A nanobody against a ribonuclease P protein

The starting design was a nanobody modelled with all three CDR loops against the protein component of ribonuclease P from Microbacteriaceae. Every structure here was computed, and changes in binding reflect how a prediction model judged each interface, with nothing measured.

Target sequence: MLDRAHRLALPTDFRRIIRRGTKQTSSLVVAYAAPSDRGLSRFGMVTSKAVGNAPTRNRVRRQLRAIAWEVKDNYSADFVIRALPAAAQSSWEELHTDVLRAIRTLGEQLQ

Starting nanobody: QVQLQESGGGLVQAGGSLRLSCAASGSIASINATGWYRQAPGKEREFVAAINKKGSISYADSVKGRFTISRDNAKNTVYLQMNSLKPEDTAVYYCAVLLFSRSVKRYWGQGTQVTVSS

Computed backbone of the complex, before any changes:
């Protein structure tokens, strides 16, 4: 769904965005964003063991990637989305709305 | 407000084809993505295909190569061409649009029944 060009891979990119980026916190996620020099947005998803076991973490990560796909072309910023434990218990609609609102807020702040 | 009108569902034999249409009207300038979802009895609603405002397209693995999503901007209509239909494609198909601007909101159509007989 979300292709490789729109994915963060390097630990140094995750650290930079979390440390130097702007932040939005909800009950379901913590989202971070920093300007991108690549002309397109990239997304990194963080699911710790607090979110659940491996199948649960993989499901939440897939949900976050599907959400990011819908707005991958709206900004030119790097995003990190960290799932909180409540994300694993949320409905698709709750997670979808919450994450998209965080992405919009962060993306508009950088424009 | 956005209104969605789905059409094109029906009964078809396995191996046949159907074309679904989703026409959008109202405050459509903010549509960021349009997608098709389906729900079979006793199952959760699942993603089928989507097209975003820049023309990027995504398909569920189960429909790749058989289904094609397309958009006619002049008619504000998104289509789902469904070929090589299988009984497991039987479901209610829903169109949904994402508005992504000053507000974030998803609008759903009423759904159209697709039934594939063996």
């Amino acid at each position: 769904m979300l292709d490789r060009a729109h994915r963060l891979a390097l630990p140094t990119d995750f650290r930079r965005i979390i440390r130097r980026g702007t932040k939005q916190t909800s009950s379901l996620v913590v989202a971070y964003a920093a300007p991108s020099d690549r002309g397109l947005s990239r997304f990194g998803m963080v699911t710790s063991k607090a979110v659940g076991n491996a199948p649960t973490r993989n499901r939440v990560r897939r949900q976050l990637r599907a959400i990011a796909w819908e707005v991958k072309d709206n900004y030119s910023a790097d995003f990190v989305i960290r799932a909180l434990p409540a994300a694993a218990q949320s409905s698709w609609e709750e997670l979808h709305t919450d994450v998209l609102r965080a992405i919009r807020t962060l993306g508009e702040q950088l424009q | 407000q956005v209104q969605l009108q789905e059409s094109g569902g029906g009964l078809v034999q396995a191996g046949g084809s159907l074309r679904l249409s989703c026409a959008a009207s109202g405050s459509i300038a903010s549509i960021n993505a349009t997608g098709w979802y389906r729900q079979a009895p006793g199952k959760e609603r699942e993603f089928v295909a989507a097209i975003n405002k820049k023309g990027s397209i995504s398909y569920a693995d189960s429909v790749k190569g058989r289904f094609t999503i397309s958009r006619d901007n002049a008619k504000n209509t998104v289509y789902l061409q469904m070929n090589s239909l299988k009984p497991e494609d039987t479901a209610v198909y829903y169109c949904a649009v994402l508005l992504f601007s000053r507000s974030v909101k998803r609008y759903w159509g009423q759904g159209t029944q697709v039934t594939v007989s063996s």

Numbering runs sequentially along each chain. The nanobody's CDR1 and CDR2 met the target's helical Trp69 and Glu70 and the following loop, Lys72 to Tyr75. CDR3 lay against the target helix bearing His96, Leu100 and Arg104, with its own Phe100 reaching between that helix and the loop. Each variant was compared with the best design so far, the parent sequence.

Variant 1. Asn32His with Ser56Trp was predicted to be severely damaging. The binder's Asn32 had hydrogen-bonded to target Asn74 and the Glu70 backbone, and its Ser56 to target Lys72. Larger rings may have disrupted these bonds, but the model found no reliable placement to show it.

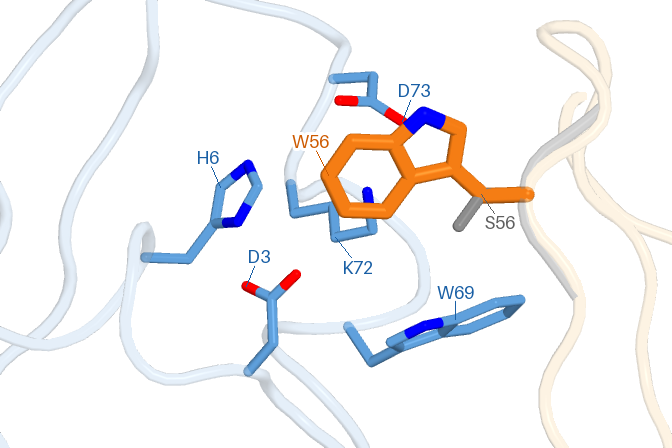
Ser56Trp overlaid on the parent's pose near target Trp69, Lys72 and Asp73, with the old side chain gray, the new one orange and target residues blue. Only one of the repeated predictions is pictured each time, with dashes for its possible hydrogen bonds; the text goes by what most predictions agree on, which may be fewer bonds.

Variant 2. Ser58Ala, in CDR2, outperformed the parent in silico. Serine had rested against target Trp69; alanine kept that contact and added target Met1. Removing a hydroxyl probably suited these nonpolar neighbours. This became the parent sequence.

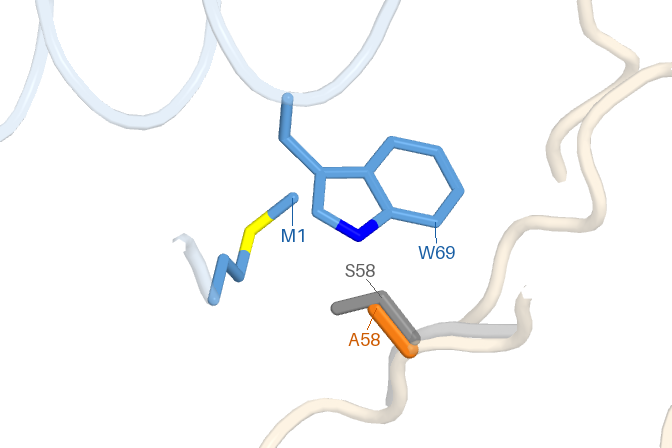
Ser58Ala beside target Met1 and Trp69.

Variant 3. Lys54Asn with Ser101Asn was predicted to be neutral. Binder residue 54 still lay against target Asp73. Binder residue 101 still bonded to target Arg104 through its backbone, something many residue types can do. Neither substitution was kept.

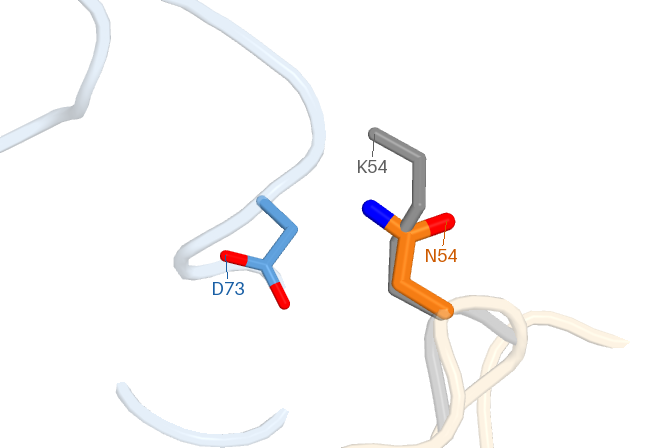
Lys54Asn beside target Asp73.

Variant 4. Ala58Pro with Arg106Ile underperformed badly in silico, and no dependable pose emerged. In the parent's CDR3, Arg106 formed a salt bridge with target Glu70 and a hydrogen bond with target His96. Isoleucine could supply neither, while proline may have strained CDR2.

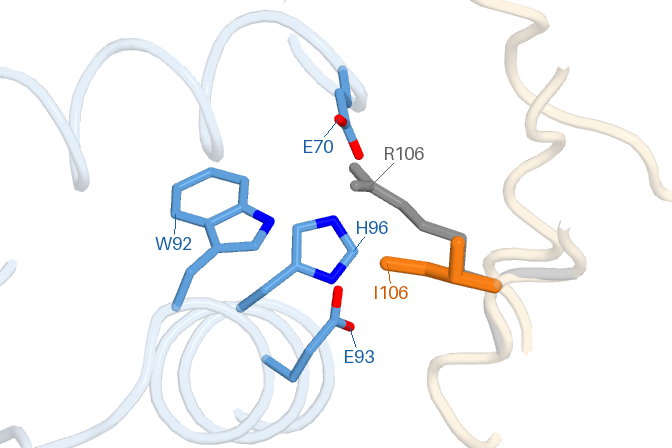
Arg106Ile overlaid on the parent's pose near target Glu70, Trp92 and His96.

Variant 5. Asn32Ala with Ser56Asp was predicted to be deleterious. Alanine lost both CDR1 hydrogen bonds and only grazed target Glu70 and Asn74. Aspartate formed a salt bridge with target Lys72 but sat near the like charge of target Asp73. Either the lost bonds or the repulsion could have been responsible.

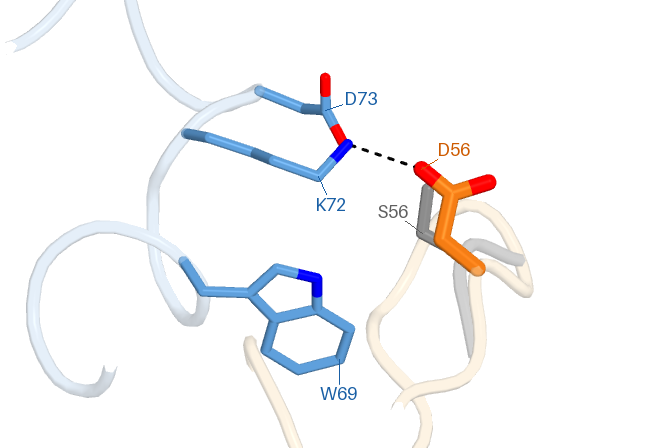
Ser56Asp beside target Trp69, Lys72 and Asp73.

Variant 6. Ser56Arg, Ser101Pro and Arg106Phe together were predicted to be tolerated. The binder's Arg56 paired with target Asp73 while approaching the positive Lys72, and its Pro101 kept the backbone bond to target Arg104 and added packing. Phenylalanine lay against target His96 but gave up the Glu70 salt bridge. New hydrogen bonds, from binder Lys54 to target Asp73 and binder Trp108 to target Glu93, may have helped offset that loss. The parent stayed.

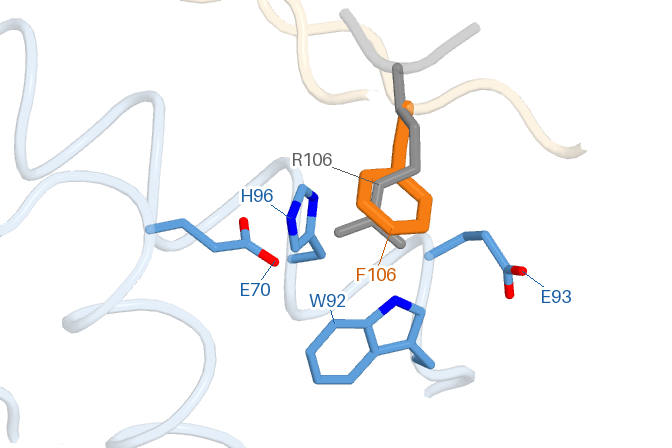
Arg106Phe beside target Glu70, Trp92 and His96.

Variant 7. Arg106Ile alone was predicted to be damaging. Isoleucine still touched target His96, but the hydrogen bond to it and the salt bridge to target Glu70 were gone, suggesting that arginine's charged tip mattered. The decline was smaller than in variant 4, so Ala58Pro apparently did additional harm there.

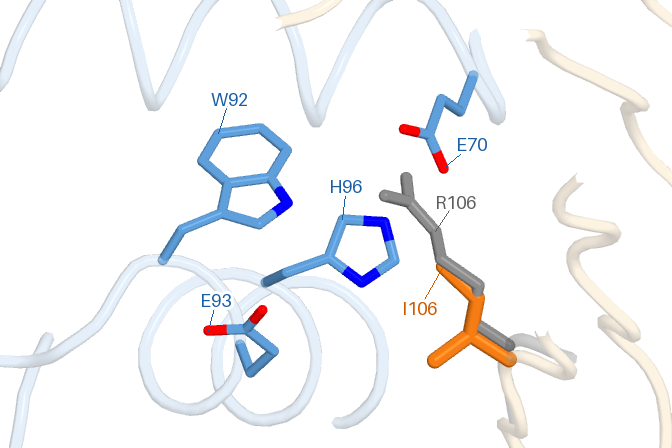
Arg106Ile beside target Glu70, Trp92 and His96.

Variant 8. Ser56Gly with Ser101Lys underperformed in silico. Glycine lost the hydrogen bond to target Lys72 and merely brushed Trp69, while the new lysine preserved the backbone bond to target Arg104. The missing bond was a plausible cause, although extra positive charge near the target's arginines could have contributed.

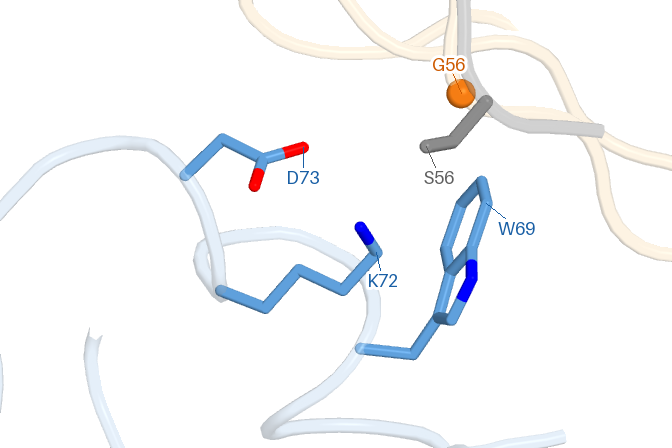
Ser56Gly beside target Trp69, Lys72 and Asp73.

Variant 9. Ser56Leu, Phe100Trp and Val104Gln were predicted to be strongly deleterious in combination, leaving the pose uncertain. The binder's Phe100 had nestled among target Val71, Asn74, Tyr75, Leu100 and Arg104, and its Val104 against target Leu100 and Arg101. A larger ring and a polar amide may have fitted poorly there, and leucine could not hydrogen-bond to target Lys72. No single cause could be separated.

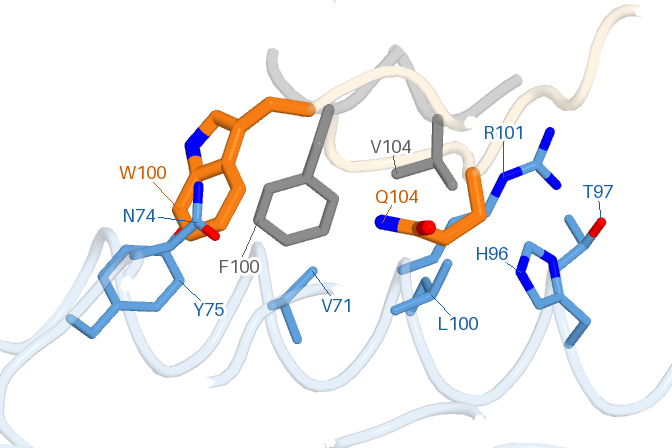
Val104Gln and Phe100Trp overlaid on the parent's pose near target Val71, Tyr75, Leu100 and Arg101.

Variant 10. Ile57Thr, Ala58Pro and Arg106Val underperformed by a wide margin in silico. Threonine lost a faint contact with target Trp69, while proline still met target Met1 and Trp69. Valine touched target His96 but could not bridge to Glu70, and binder Ser56 lost its bond to target Lys72. New framework contacts with target Trp92 and Glu93 apparently did not compensate.

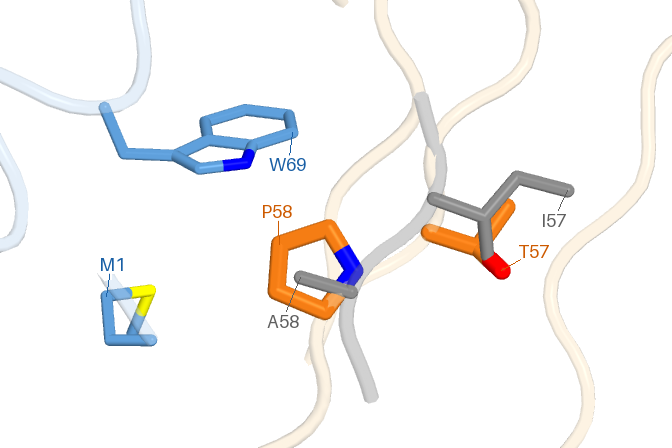
Ala58Pro and Ile57Thr beside target Met1 and Trp69.

Variant 11. On its own, Ile57Thr was predicted to be neutral and was not kept. Both side chains only skimmed target Trp69, so this CDR2 position seemed peripheral. That pointed to the other two substitutions as the likelier trouble in variant 10.

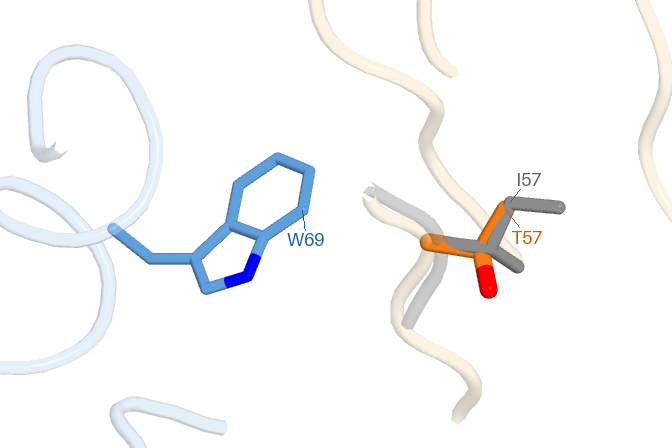
Ile57Thr beside target Trp69.

Variant 12. Asn32Asp, Leu98Arg and Arg106Lys were predicted to be highly damaging, and the model could not settle on a placement. All three original residues had contacted target Glu70. Aspartate would remove a hydrogen-bond donor, arginine would put charge where leucine had packed against target Leu100, and lysine would have less reach. These remained untested explanations.

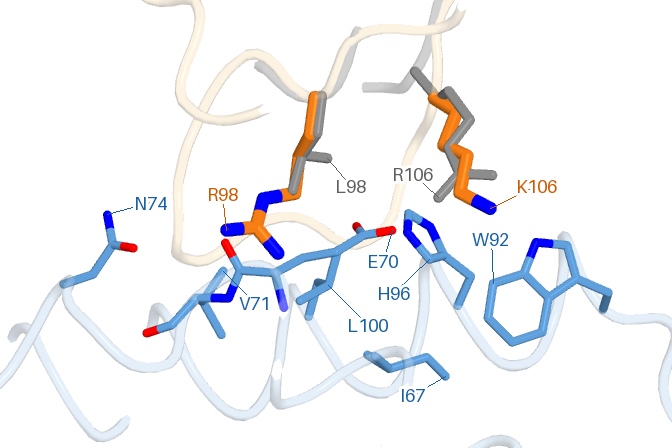
Arg106Lys and Leu98Arg overlaid on the parent's pose near target Glu70, His96 and Leu100.

Variant 13. Ala33Thr, Ile57Thr and Ser103Thr together were predicted to be beneficial. In CDR1, alanine had scarcely reached target Glu70; threonine packed against it and hydrogen-bonded to its backbone. The binder's Thr57 and Thr103 made only glancing contacts, with target Trp69 and Arg104 respectively. Thr33 was the likeliest contributor, though it was not tested alone. All three entered the parent sequence.

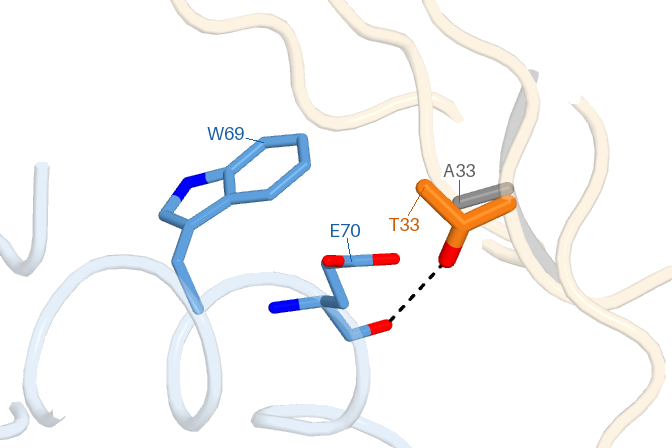
Ala33Thr beside target Trp69 and Glu70.

Variant 14. Ser56Asp with Ser101Gly outperformed the new parent in silico. Aspartate traded hydrogen bonds with target Lys72 and Asp73 for a salt bridge to Lys72, despite the nearby negative charge. Glycine kept the backbone bond to target Arg104. Elsewhere, binder Lys54 paired with target Asp73, perhaps easing the repulsion, and framework Tyr37 and Trp108 settled against target Trp92, while binder Arg106 lost its packing on target His96. Both substitutions were kept. In hindsight, Asn32Ala looked the likelier problem in variant 5, although the backgrounds differed.

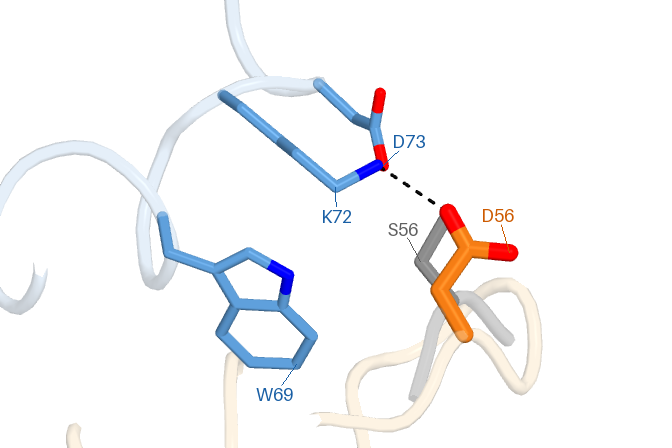
Ser56Asp beside target Trp69, Lys72 and Asp73.

Variant 15. Arg106Gln was predicted to be deleterious. Arginine had been bridging to target Glu70 and leaning on Trp92; glutamine instead touched and hydrogen-bonded to target His96. A neutral polar contact seemed an inadequate replacement for the charge pair and the packing.

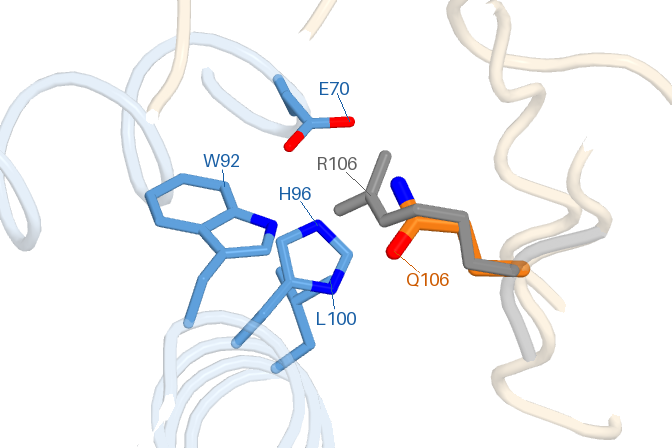
Arg106Gln beside target Glu70, Trp92 and His96.

Variant 16. Lys53Arg, Ala58Pro and Arg106Val underperformed in silico. Binder residue 53 had no lasting target contact either way, and proline retained target Met1 and Trp69. Valine hardly reached target His96 and lost the Glu70 salt bridge, while the framework packing on target Trp92 disappeared. Those losses probably contributed to the decline.

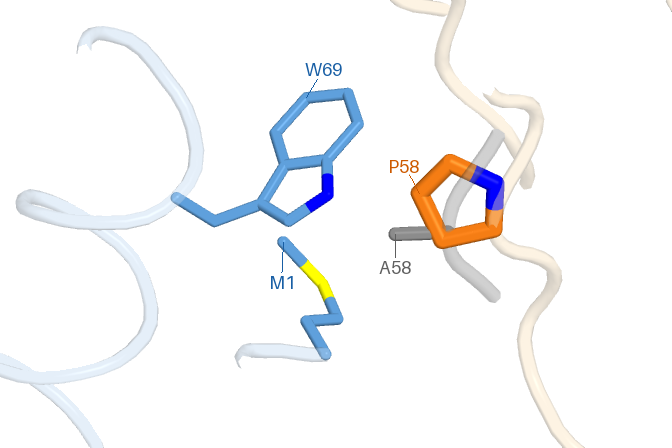
Ala58Pro beside target Met1 and Trp69.

The best design was variant 14, carrying Ala33Thr, Ser56Asp, Ile57Thr, Ser58Ala, Ser101Gly and Ser103Thr. It far outperformed the start in silico, with a confidently modelled interface.

Final nanobody: QVQLQESGGGLVQAGGSLRLSCAASGSIASINTTGWYRQAPGKEREFVAAINKKGDTAYADSVKGRFTISRDNAKNTVYLQMNSLKPEDTAVYYCAVLLFGRTVKRYWGQGTQVTVSS

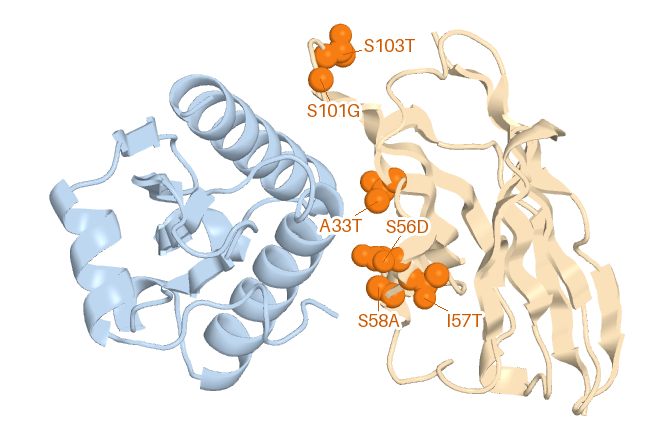
The final complex, with the target pale blue, the binder pale orange and side chains differing from the start shown as orange spheres.

For this target, the predictions favored surrounding its Glu70 with hydrogen-bond donors and a positive charge: the binder's Asn32, Thr33 and Arg106. The target's Met1 and Trp69 suited a small nonpolar residue at binder position 58. Its adjacent Lys72 and Asp73 were met by opposite charges, binder Asp56 and Lys54, although asparagine at 54 and arginine at 56 were tolerated in earlier combinations.

The binder's Leu98, Phe100 and Val104 supplied nonpolar packing around target Leu100, and its Tyr37 and Trp108 covered target Trp92. Target Arg104 bonded to the backbone of binder residues 101 and 102, leaving some freedom in the side chain at 101.

The predictions argued most directly against replacing binder Arg106, a loss that was tolerated only with phenylalanine alongside other substitutions. Proline at 58 also appeared costly. Replacing Asn32, placing bulky hydrophobic residues at 56, and enlarging or polarizing the CDR3 packing residues all accompanied poorer predictions, though only in combinations that left the individual blame uncertain.